The starting design is a nanobody modelled against emfourin, a protealysin inhibitor from Rhodococcus. It lies across the target's strands and reaches two neighbouring loops, using all three CDRs and part of its framework.

Target: MKVSLGVHGGLAAALAVGRPPLCIDTDDLDDAAAAELGRLVDAAAGSAARASADAEPRPDETNYEITIDRQDRSTVIAATDTTAGDDFIRLRDWISAHGSQ

Starting design: QVQLVESGGGLVQAGGSLRLSCAASRRTGYIFEMAWFRQAPGKEREFVAKINFILGTTTYGDSVKGRFTISRDKGKNTVYLQMDSLKPEDTAVYYCAADVVTRTDDQYIYEDYWGQGTQVTVSS

Predicted starting complex, target first:
Amino acid sequence: MKVSLGVHGGLAAALAVGRPPLCIDTDDLDDAAAAELGRLVDAAAGSAARASADAEPRPDETNYEITIDRQDRSTVIAATDTTAGDDFIRLRDWISAHGSQ
Amino acid sequence: QVQLVESGGGLVQAGGSLRLSCAASRRTGYIFEMAWFRQAPGKEREFVAKINFILGTTTYGDSVKGRFTISRDKGKNTVYLQMDSLKPEDTAVYYCAADVVTRTDDQYIYEDYWGQGTQVTVSS
């Protein structure tokens, strides 16, 4: 399993700034770290499926995306500072602490 | 490359309605969000509305809240702008924009694409 975190200023941002994504491959992790990442991914993906579309982010708000790549499937979950739930934040922070560019 | 094709512009009387469409014709990544901007003669380009294609969340400019509705069809890579209660102040060229995320060999690229614009004219 490979996870990637992207951060970018969307279309209405005053400065369209992107950063290279942070990536983690579970093949590079020990078993305990890989299991923790798996739990965080499952929690964040489950919460994203329940995300409310009635939140209204600001036009210039920072966008976050997490891409989860498995052997034959890719999924993308997204958030902004306004829409991010606790499960998304935990996964984002974990990737930020362990990921490489 | 991604090309954006706007349609649905035209002339309408004040109080009337128009629906704009914008379709992404080719894609090597995925659409993260799409937006509408507008520019009237002699004015700076103004944000109208955006929709996140992953989340479905929407954001509106203050001048159009309650009158305009943005929506998407993910399967067609298409965004729509329903414009109701149109005013002469809404007269502008309306531009579609797309934020596209492309993957190449474990690299992620963020690119913005813009349409050529469609004229909306609201007469008194």
């Amino acid at each position: 399993m490979k996870v990637s975190l992207g951060v970018h200023g969307g279309l209405a941002a005053a400065l369209a700034v992107g950063r290279p994504p942070l990536c983690i491959d579970t093949d590079d992790l020990d078993d305990a770290a890989a299991a923790e990442l798996g739990r965080l991914v499952d929690a964040a993906a489950g919460s994203a499926a329940r995300a409310s579309a009635d939140a209204e982010p600001r036009p210039d708000e920072t966008n976050y995306e997490i891409t989860i790549d498995r052997q034959d499937r890719s999924t993308v979950i997204a958030a902004t500072d306004t829409t991010a739930g606790d499960d998304f934040i935990r996964l984002r922070d974990w990737i930020s602490a362990h990921g490489s560019q | 490359q991604v090309q954006l094709v706007e349609s649905g512009g035209g002339l309408v009387q004040a109080g009337g309605s128009l629906r704009l469409s914008c379709a992404a014709s080719r894609r090597t990544g995925y659409i993260f969000e799409m937006a509408w901007f507008r520019q009237a003669p002699g004015k700076e380009r103004e944000f109208v509305a955006k929709i996140n294609f992953i989340l479905g969340t929407t954001t509106y400019g203050d001048s159009v809240k309650g009158r305009f509705t943005i929506s998407r069809d993910k399967g067609k890579n298409t965004v729509y702008l329903q414009m109701d209660s149109l005013k002469p102040e809404d007269t502008a060229v309306y531009y579609c924009a797309a934020d596209v995320v492309t993957r190449t060999d474990d690299q992620y690229i963020y690119e913005d694409y813009w349409g050529q614009g469609t004229q909306v004219t609201v007469s008194s």

Numbering is sequential along each chain rather than by an antibody scheme, and residues belong to the binder unless marked as the target's. Glu33, Phe37, Asp99 and Asp112 gather around target Leu11 and Ala12, while Lys50, Thr57 and Thr59 follow the target loop from Glu56 to Pro59. Phe32, Ile54, Leu55 and Tyr110 rest on the strands. Every structure and every change in binding described here is a prediction, and none has been measured. Each design is built from, and compared with, the best so far, called the incumbent.

The first design has glycine in place of Ala97, a CDR3 residue that touches target Leu11. It performs on a par with the incumbent in silico and is not kept. Gly97 hardly reaches the leucine, but Trp114 now meets it, so one contact may compensate for the other.

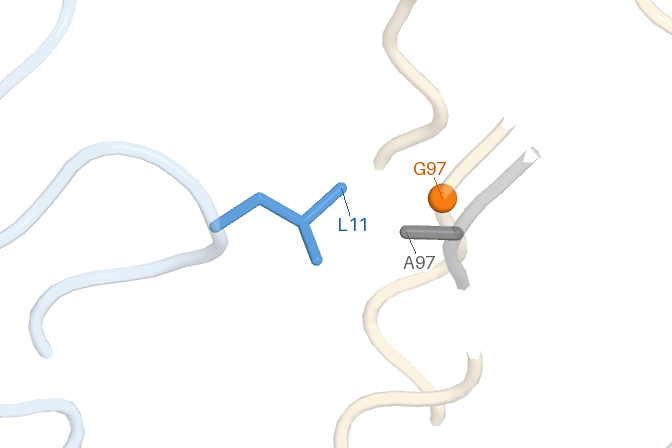
Glycine in place of Ala97 beside target Leu11, with the old side chain gray, the new residue orange and the target blue. The close-ups each come from a single predicted structure, whose polar contacts are dashed; the text follows the consensus of the predictions, so the two can differ.

Next come isoleucine in place of Ala98, tyrosine in place of Asp99 and arginine in place of Tyr110. Ala98 grazes target Leu11, Asp99 hydrogen-bonds to target His8, and Tyr110 lies against target His8 and Glu65, hydrogen-bonding to the latter. The design underperforms badly in silico, and no reliable pose emerges. Crowding or lost hydrogen bonds could be responsible, but the three mutations cannot be separated.

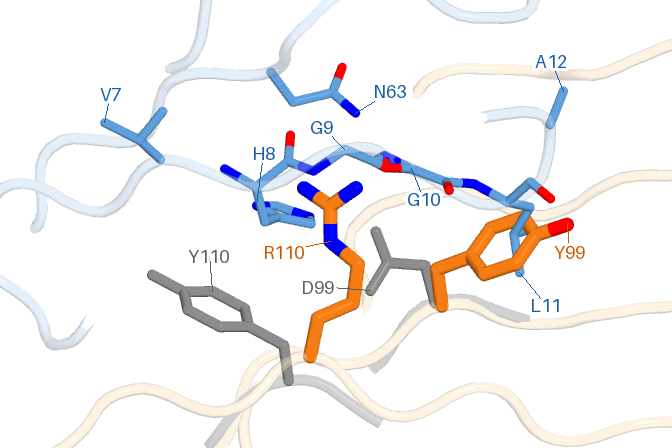
Arg110 and Tyr99 laid onto the incumbent's pose near target His8, Gly10 and Leu11.

Another design puts phenylalanine in place of Leu55, glutamate in place of Tyr108 and aspartate in place of Tyr110. On the target, Leu55 touches Ala78 and Ala79, Tyr108 covers Pro21, and Tyr110 meets His8 and Glu65. In silico, this combination underperforms by a wide margin. Its placement is uncertain, though repulsion between the new acids and target Glu65 is one plausible cause.

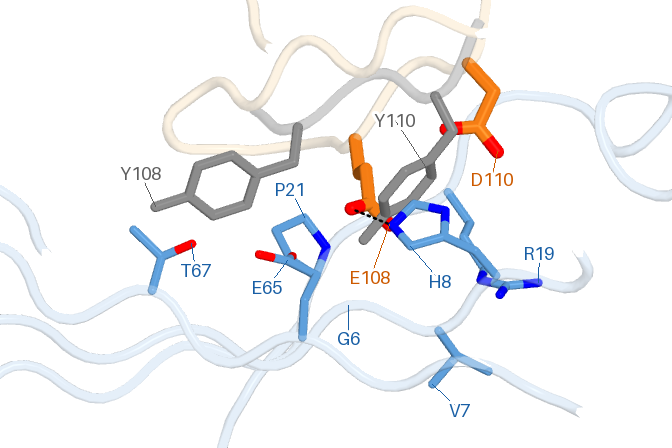
Glutamate in place of Tyr108 and aspartate in place of Tyr110, near target His8, Pro21 and Glu65.

Leucine in place of Ile54 alters a CDR2 side chain resting on target Val76 and Ala78. The result strongly underperforms in silico and cannot be placed with confidence. The two residues are equal in size and differ in branching, which suggests that shape matters here beyond hydrophobicity.

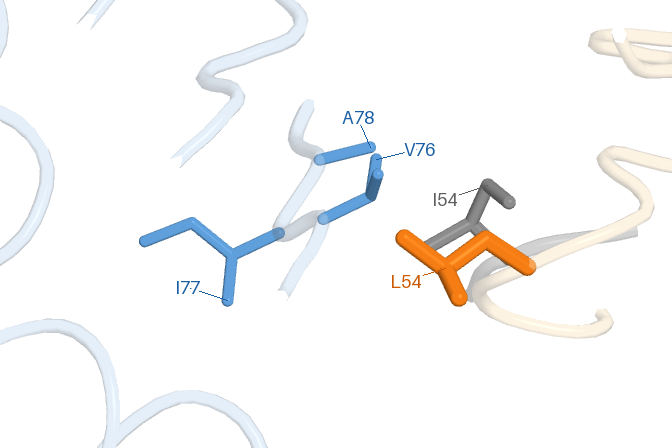
Leucine in place of Ile54 beside target Val76, Ile77 and Ala78.

Lysine in place of Thr59 changes a residue that touches target Glu56 and Pro59 and hydrogen-bonds to the backbone of target Pro57. It underperforms heavily in silico, with no dependable pose. Despite the nearby acid, a long, flexible cation may fit this loop less well than compact threonine.

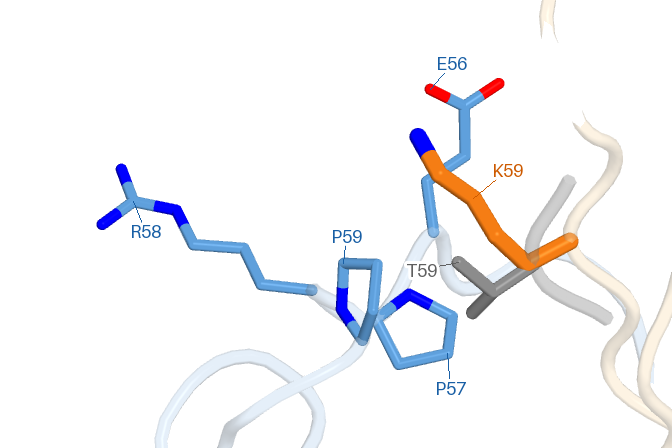
Lysine in place of Thr59 along target Glu56 to Pro59.

Tyrosine in place of Thr57 is paired with valine in place of Arg103. Thr57 leans on target Pro57, while Arg103 touches target Thr67 and forms a salt bridge with target Asp69. The pair greatly underperforms in silico, leaving the pose unresolved. Valine cannot make the salt bridge and tyrosine adds bulk, so either could contribute.

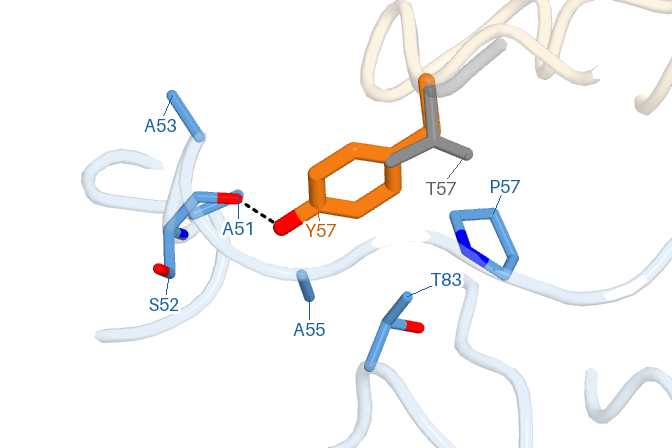
Tyrosine in place of Thr57 near target Ala55, Pro57 and Thr83.

The next mutation is tyrosine in place of Ala98, which only brushes target Leu11. This design underperforms severely in silico and yields no trustworthy pose. Perhaps the base of CDR3 has no room for a large side chain, which would also fit the earlier design containing Ile98.

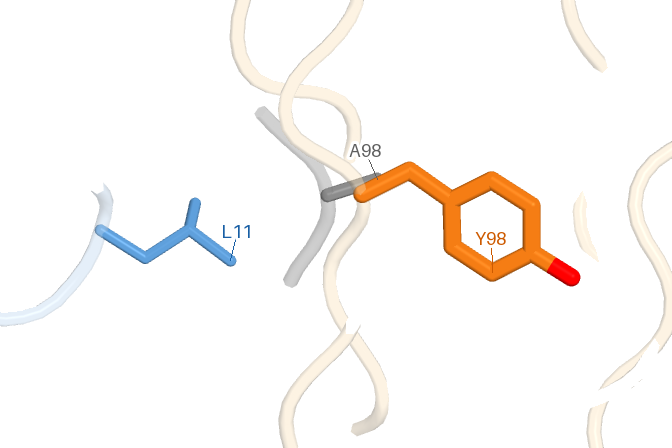
Tyrosine in place of Ala98 near target Leu11.

Histidine in place of Ile54, lysine in place of Thr59 and threonine in place of Tyr108 arrive together. The old residues touch target Val76 and Ala78, target Glu56 and Pro59, and target Pro21, respectively. The incumbent far outperforms this design in silico. There is no convincing pose, and since Lys59 alone causes a large loss, little can be learned about its companions.

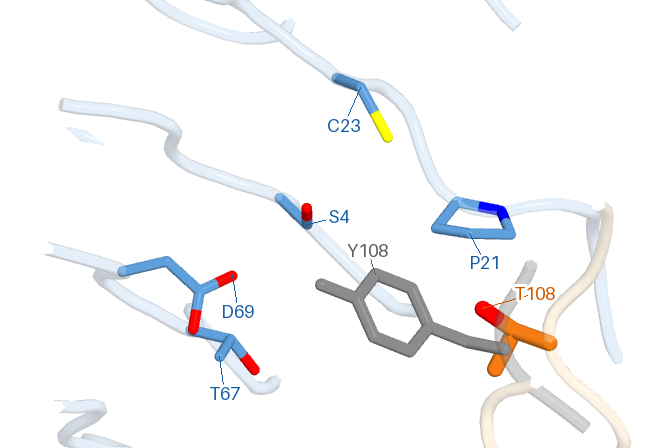
Threonine in place of Tyr108, laid onto the incumbent's pose near target Pro21 and Thr67.

Another combination has methionine in place of Leu55, glycine in place of Ala97 and leucine in place of Tyr108. On the target, the outgoing residues touch Ala78 and Ala79, Leu11, and Pro21, respectively. The design outperforms the incumbent in silico, and all three mutations carry forward. Met55 contacts target Ala48, Ile77 and Ala78. Leu108 stays on target Pro21 and adds a hydrogen bond between its backbone and that of target Arg19. Trp114 again reaches target Leu11, while Thr57 leaves target Pro57. Because Gly97 alone is neutral, the gain probably involves position 55, position 108 or the combination.

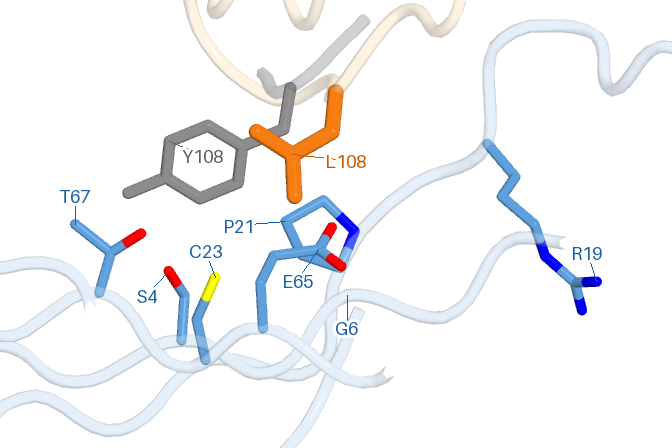
Leucine in place of Tyr108 beside target Arg19 and Pro21.

Glycine in place of Ala35 removes a methyl group from a CDR1 residue that scarcely meets target Leu11. This design outperforms in silico and becomes the incumbent. Gly35 itself makes little contact, but Phe37 gains target Leu11, Asp99 gains target Gly10 and Thr57 returns to target Pro57. Lys50 loses its hydrogen bond to the backbone of target Arg58. The extra room may let the target's leucine loop settle more closely.

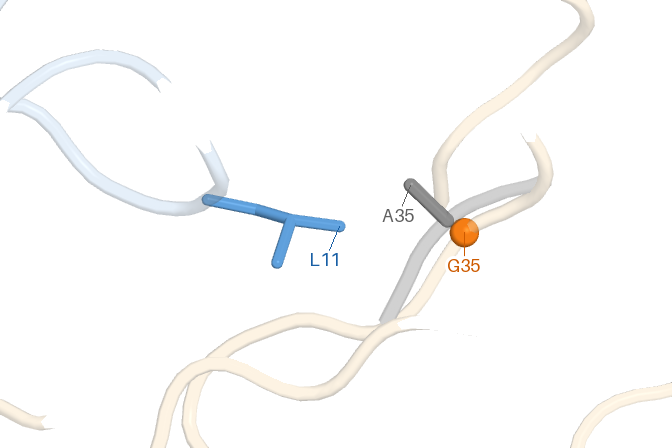
Glycine in place of Ala35 beside target Leu11.

Tyrosine in place of Lys50 comes with isoleucine in place of Gly56 and glutamate in place of Asp112. Lys50 hydrogen-bonds to the target backbone at Pro59, Asp112 does so at Ala12, and Gly56 skims target Ala53. The design underperforms sharply in silico, without a credible pose. Those bonds may need a particular side-chain reach, though losing glycine's flexibility could also matter.

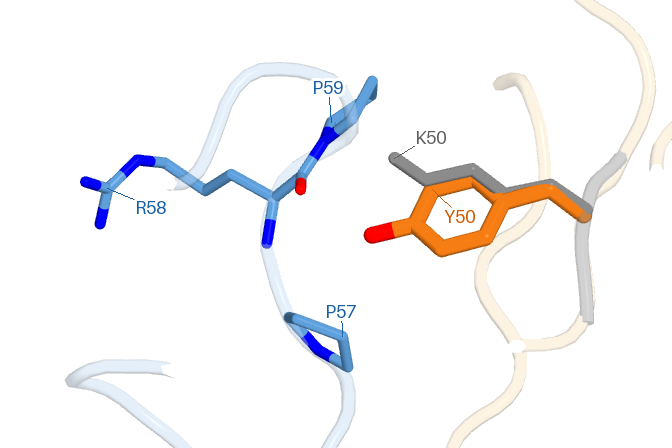
Tyrosine in place of Lys50, laid onto the incumbent's pose near target Pro57 to Pro59.

The following design has asparagine in place of Phe32, proline in place of Thr57 and serine in place of Asp112. On the target, Phe32 spans His8, Asn63 and Ala78, Thr57 meets Pro57, and Asp112 engages Leu11 and Ala12. It underperforms by a long way in silico, and its position is unclear. Losing the ring, constraining CDR2 or removing the carboxylate could each play a part.

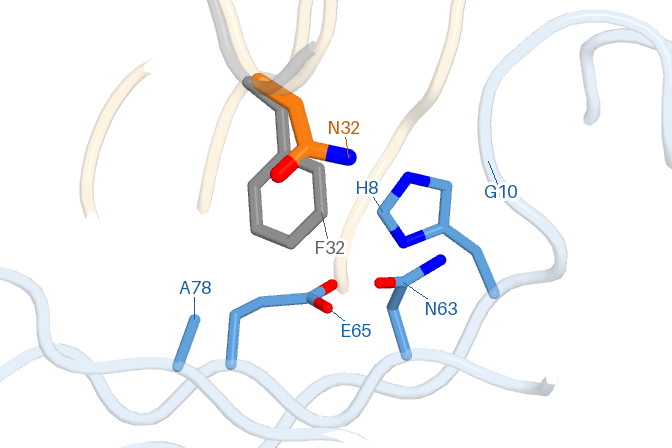
Asparagine in place of Phe32, laid onto the incumbent's pose near target His8, Asn63 and Ala78.

Threonine in place of Phe32 changes only the residue spanning target His8, Asn63 and Ala78. In silico it greatly underperforms, with no reliable placement. Small polar side chains probably cannot cover these strands as a broad aromatic ring does.

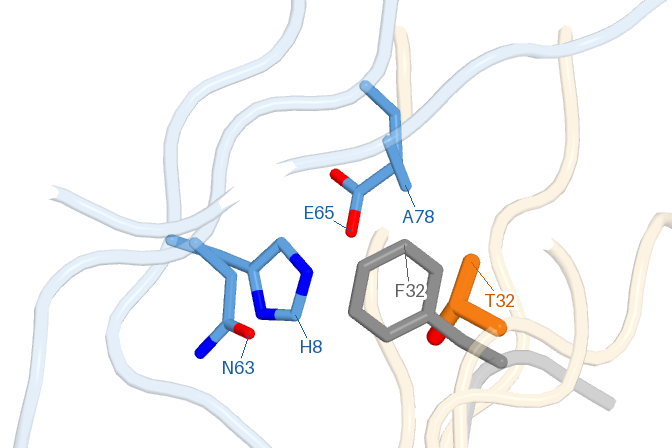
Threonine in place of Phe32 near target His8, Asn63, Glu65 and Ala78.

Asparagine goes in place of Thr59, which now touches target Glu56, Arg58 and Pro59 and still bonds to the backbone of target Pro57. The design underperforms heavily in silico. Asn59 keeps that bond but otherwise touches only target Pro59. Tyr60 loses its backbone hydrogen bond to target Glu56, and Tyr110 releases target Glu65. Preserving the hydrogen bond at position 59 is apparently not enough.

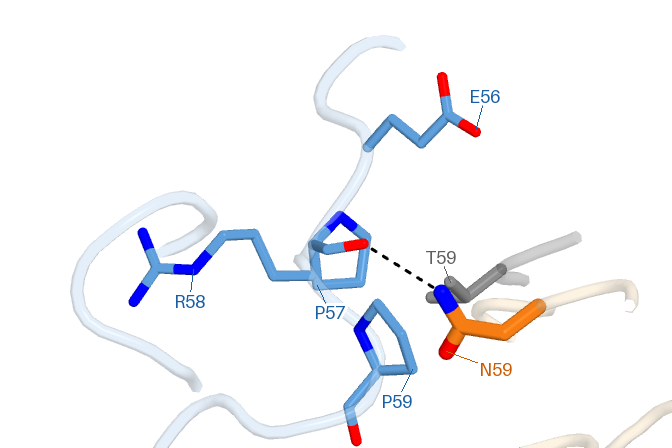
Asparagine in place of Thr59 along target Glu56 to Pro59.

Methionine in place of Thr59 presents a nonpolar chain to the same target loop. The design underperforms in silico. Met59 contacts target Pro57, Arg58 and Pro59, and Gln107 gains target Arg19, but the hydrogen bonds from positions 59 and 60 disappear. Taken with lysine and asparagine, this suggests that the site favors threonine's hydroxyl and compact, branched shape together.

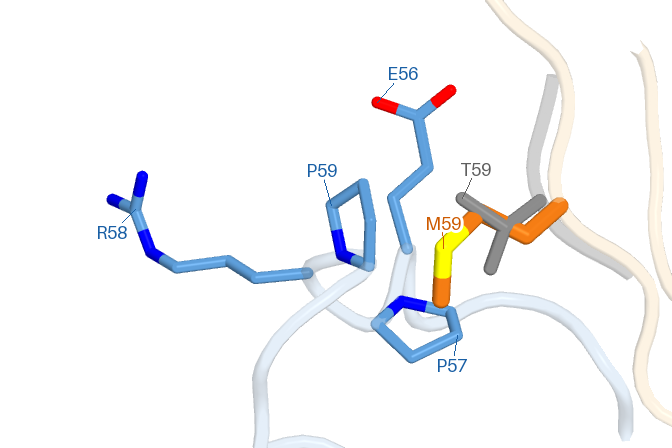
Methionine in place of Thr59 along target Glu56 to Pro59.

Valine in place of Ile109 shortens a CDR3 residue with no consistent target contact. The incumbent outperforms it in silico. Val109 likewise makes no steady contact, but neighbouring Tyr110 no longer rests against target Glu65. Direct contacts do not explain the loss; Ile109 may help support the loop.

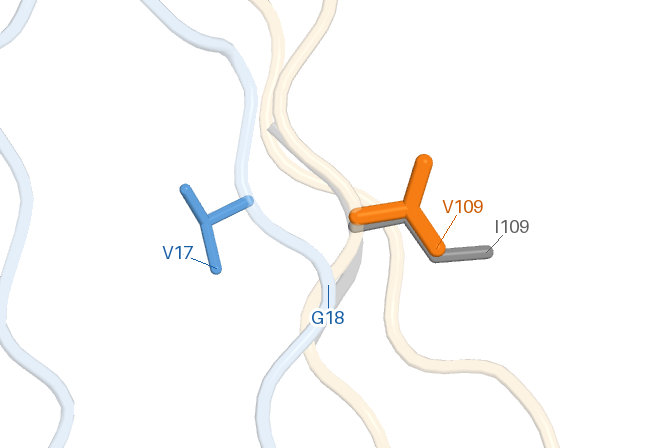
Valine in place of Ile109, with target Val17 and Gly18.

Serine in place of Thr57 accompanies leucine in place of Asp99. Thr57 touches target Pro57, while Asp99 touches target Gly10 and Leu11 and hydrogen-bonds to target His8. The pair underperforms badly in silico. Both new residues keep the packing, but the bond to target His8 is gone, and target Glu65 trades Tyr110 for Tyr30 and Phe32. A disrupted polar network is a likely cause, although neither mutation is tested alone.

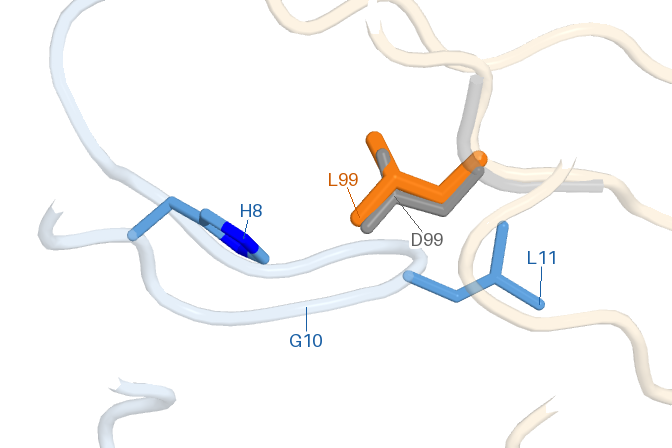
Leucine in place of Asp99 beside target His8, Gly10 and Leu11.

Glutamine in place of Met55 is paired with serine in place of Thr58. Met55 now lies on target Ala78 and Ala79, and Thr58 only grazes target Glu56 and Pro57. The design outperforms the incumbent in silico, and both mutations are kept. Gln55 retains the alanine contacts and hydrogen-bonds to both the backbone and side chain of target Thr83, while Ser58 stays peripheral. Phe32 also gains target Glu65, and Thr57 gains target Thr83. The new bonds plausibly help, though a contribution from serine cannot be excluded.

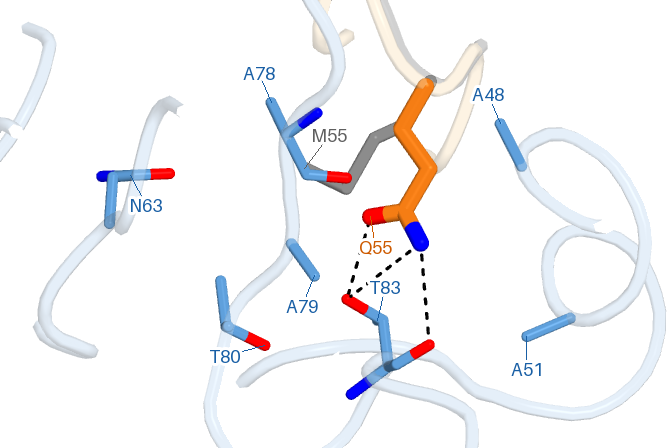
Glutamine in place of Met55 beside target Ala78, Ala79 and Thr83.

This incumbent is the best design overall and far outperforms the start in silico. It carries Gly35, Gln55, Ser58, Gly97 and Leu108.

Final design: QVQLVESGGGLVQAGGSLRLSCAASRRTGYIFEMGWFRQAPGKEREFVAKINFIQGTSTYGDSVKGRFTISRDKGKNTVYLQMDSLKPEDTAVYYCGADVVTRTDDQLIYEDYWGQGTQVTVSS

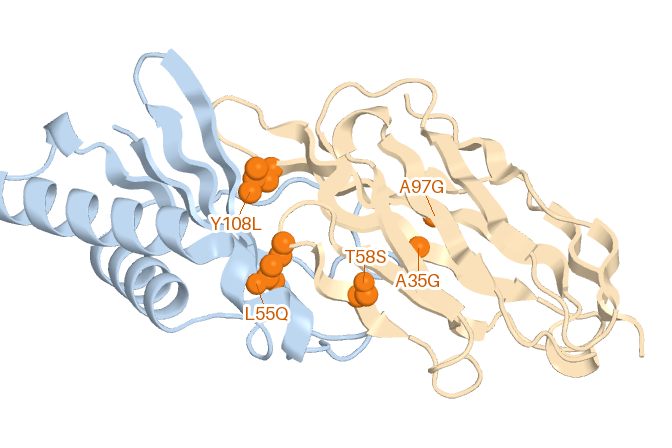
The final complex, with the target pale blue, the binder pale orange and side chains that differ from the start as orange spheres.

The predictions favor a binder that leaves room for target Leu11 and Ala12, with small residues at 35, 97 and 98, aromatic walls from Phe37 and Trp114, and Glu33 and Asp112 bonding to the target backbone. Across the strands, they favor a broad ring at 32, isoleucine at 54, and Asp99 and Tyr110 as partners for target His8 and Glu65. Along the target's Glu56 to Pro59 loop, threonine is preferred at binder position 59, with Lys50 alongside. The edges appear more adaptable, accepting glutamine at 55, which both packs and hydrogen-bonds, and leucine at 108. The predictions argue against bulk at 98, a small polar residue at 32 and combinations that remove the polar contacts of CDR3. They also caution against assuming that a conservative mutation is harmless, whether at Ile54 in the interface or Ile109 just outside it.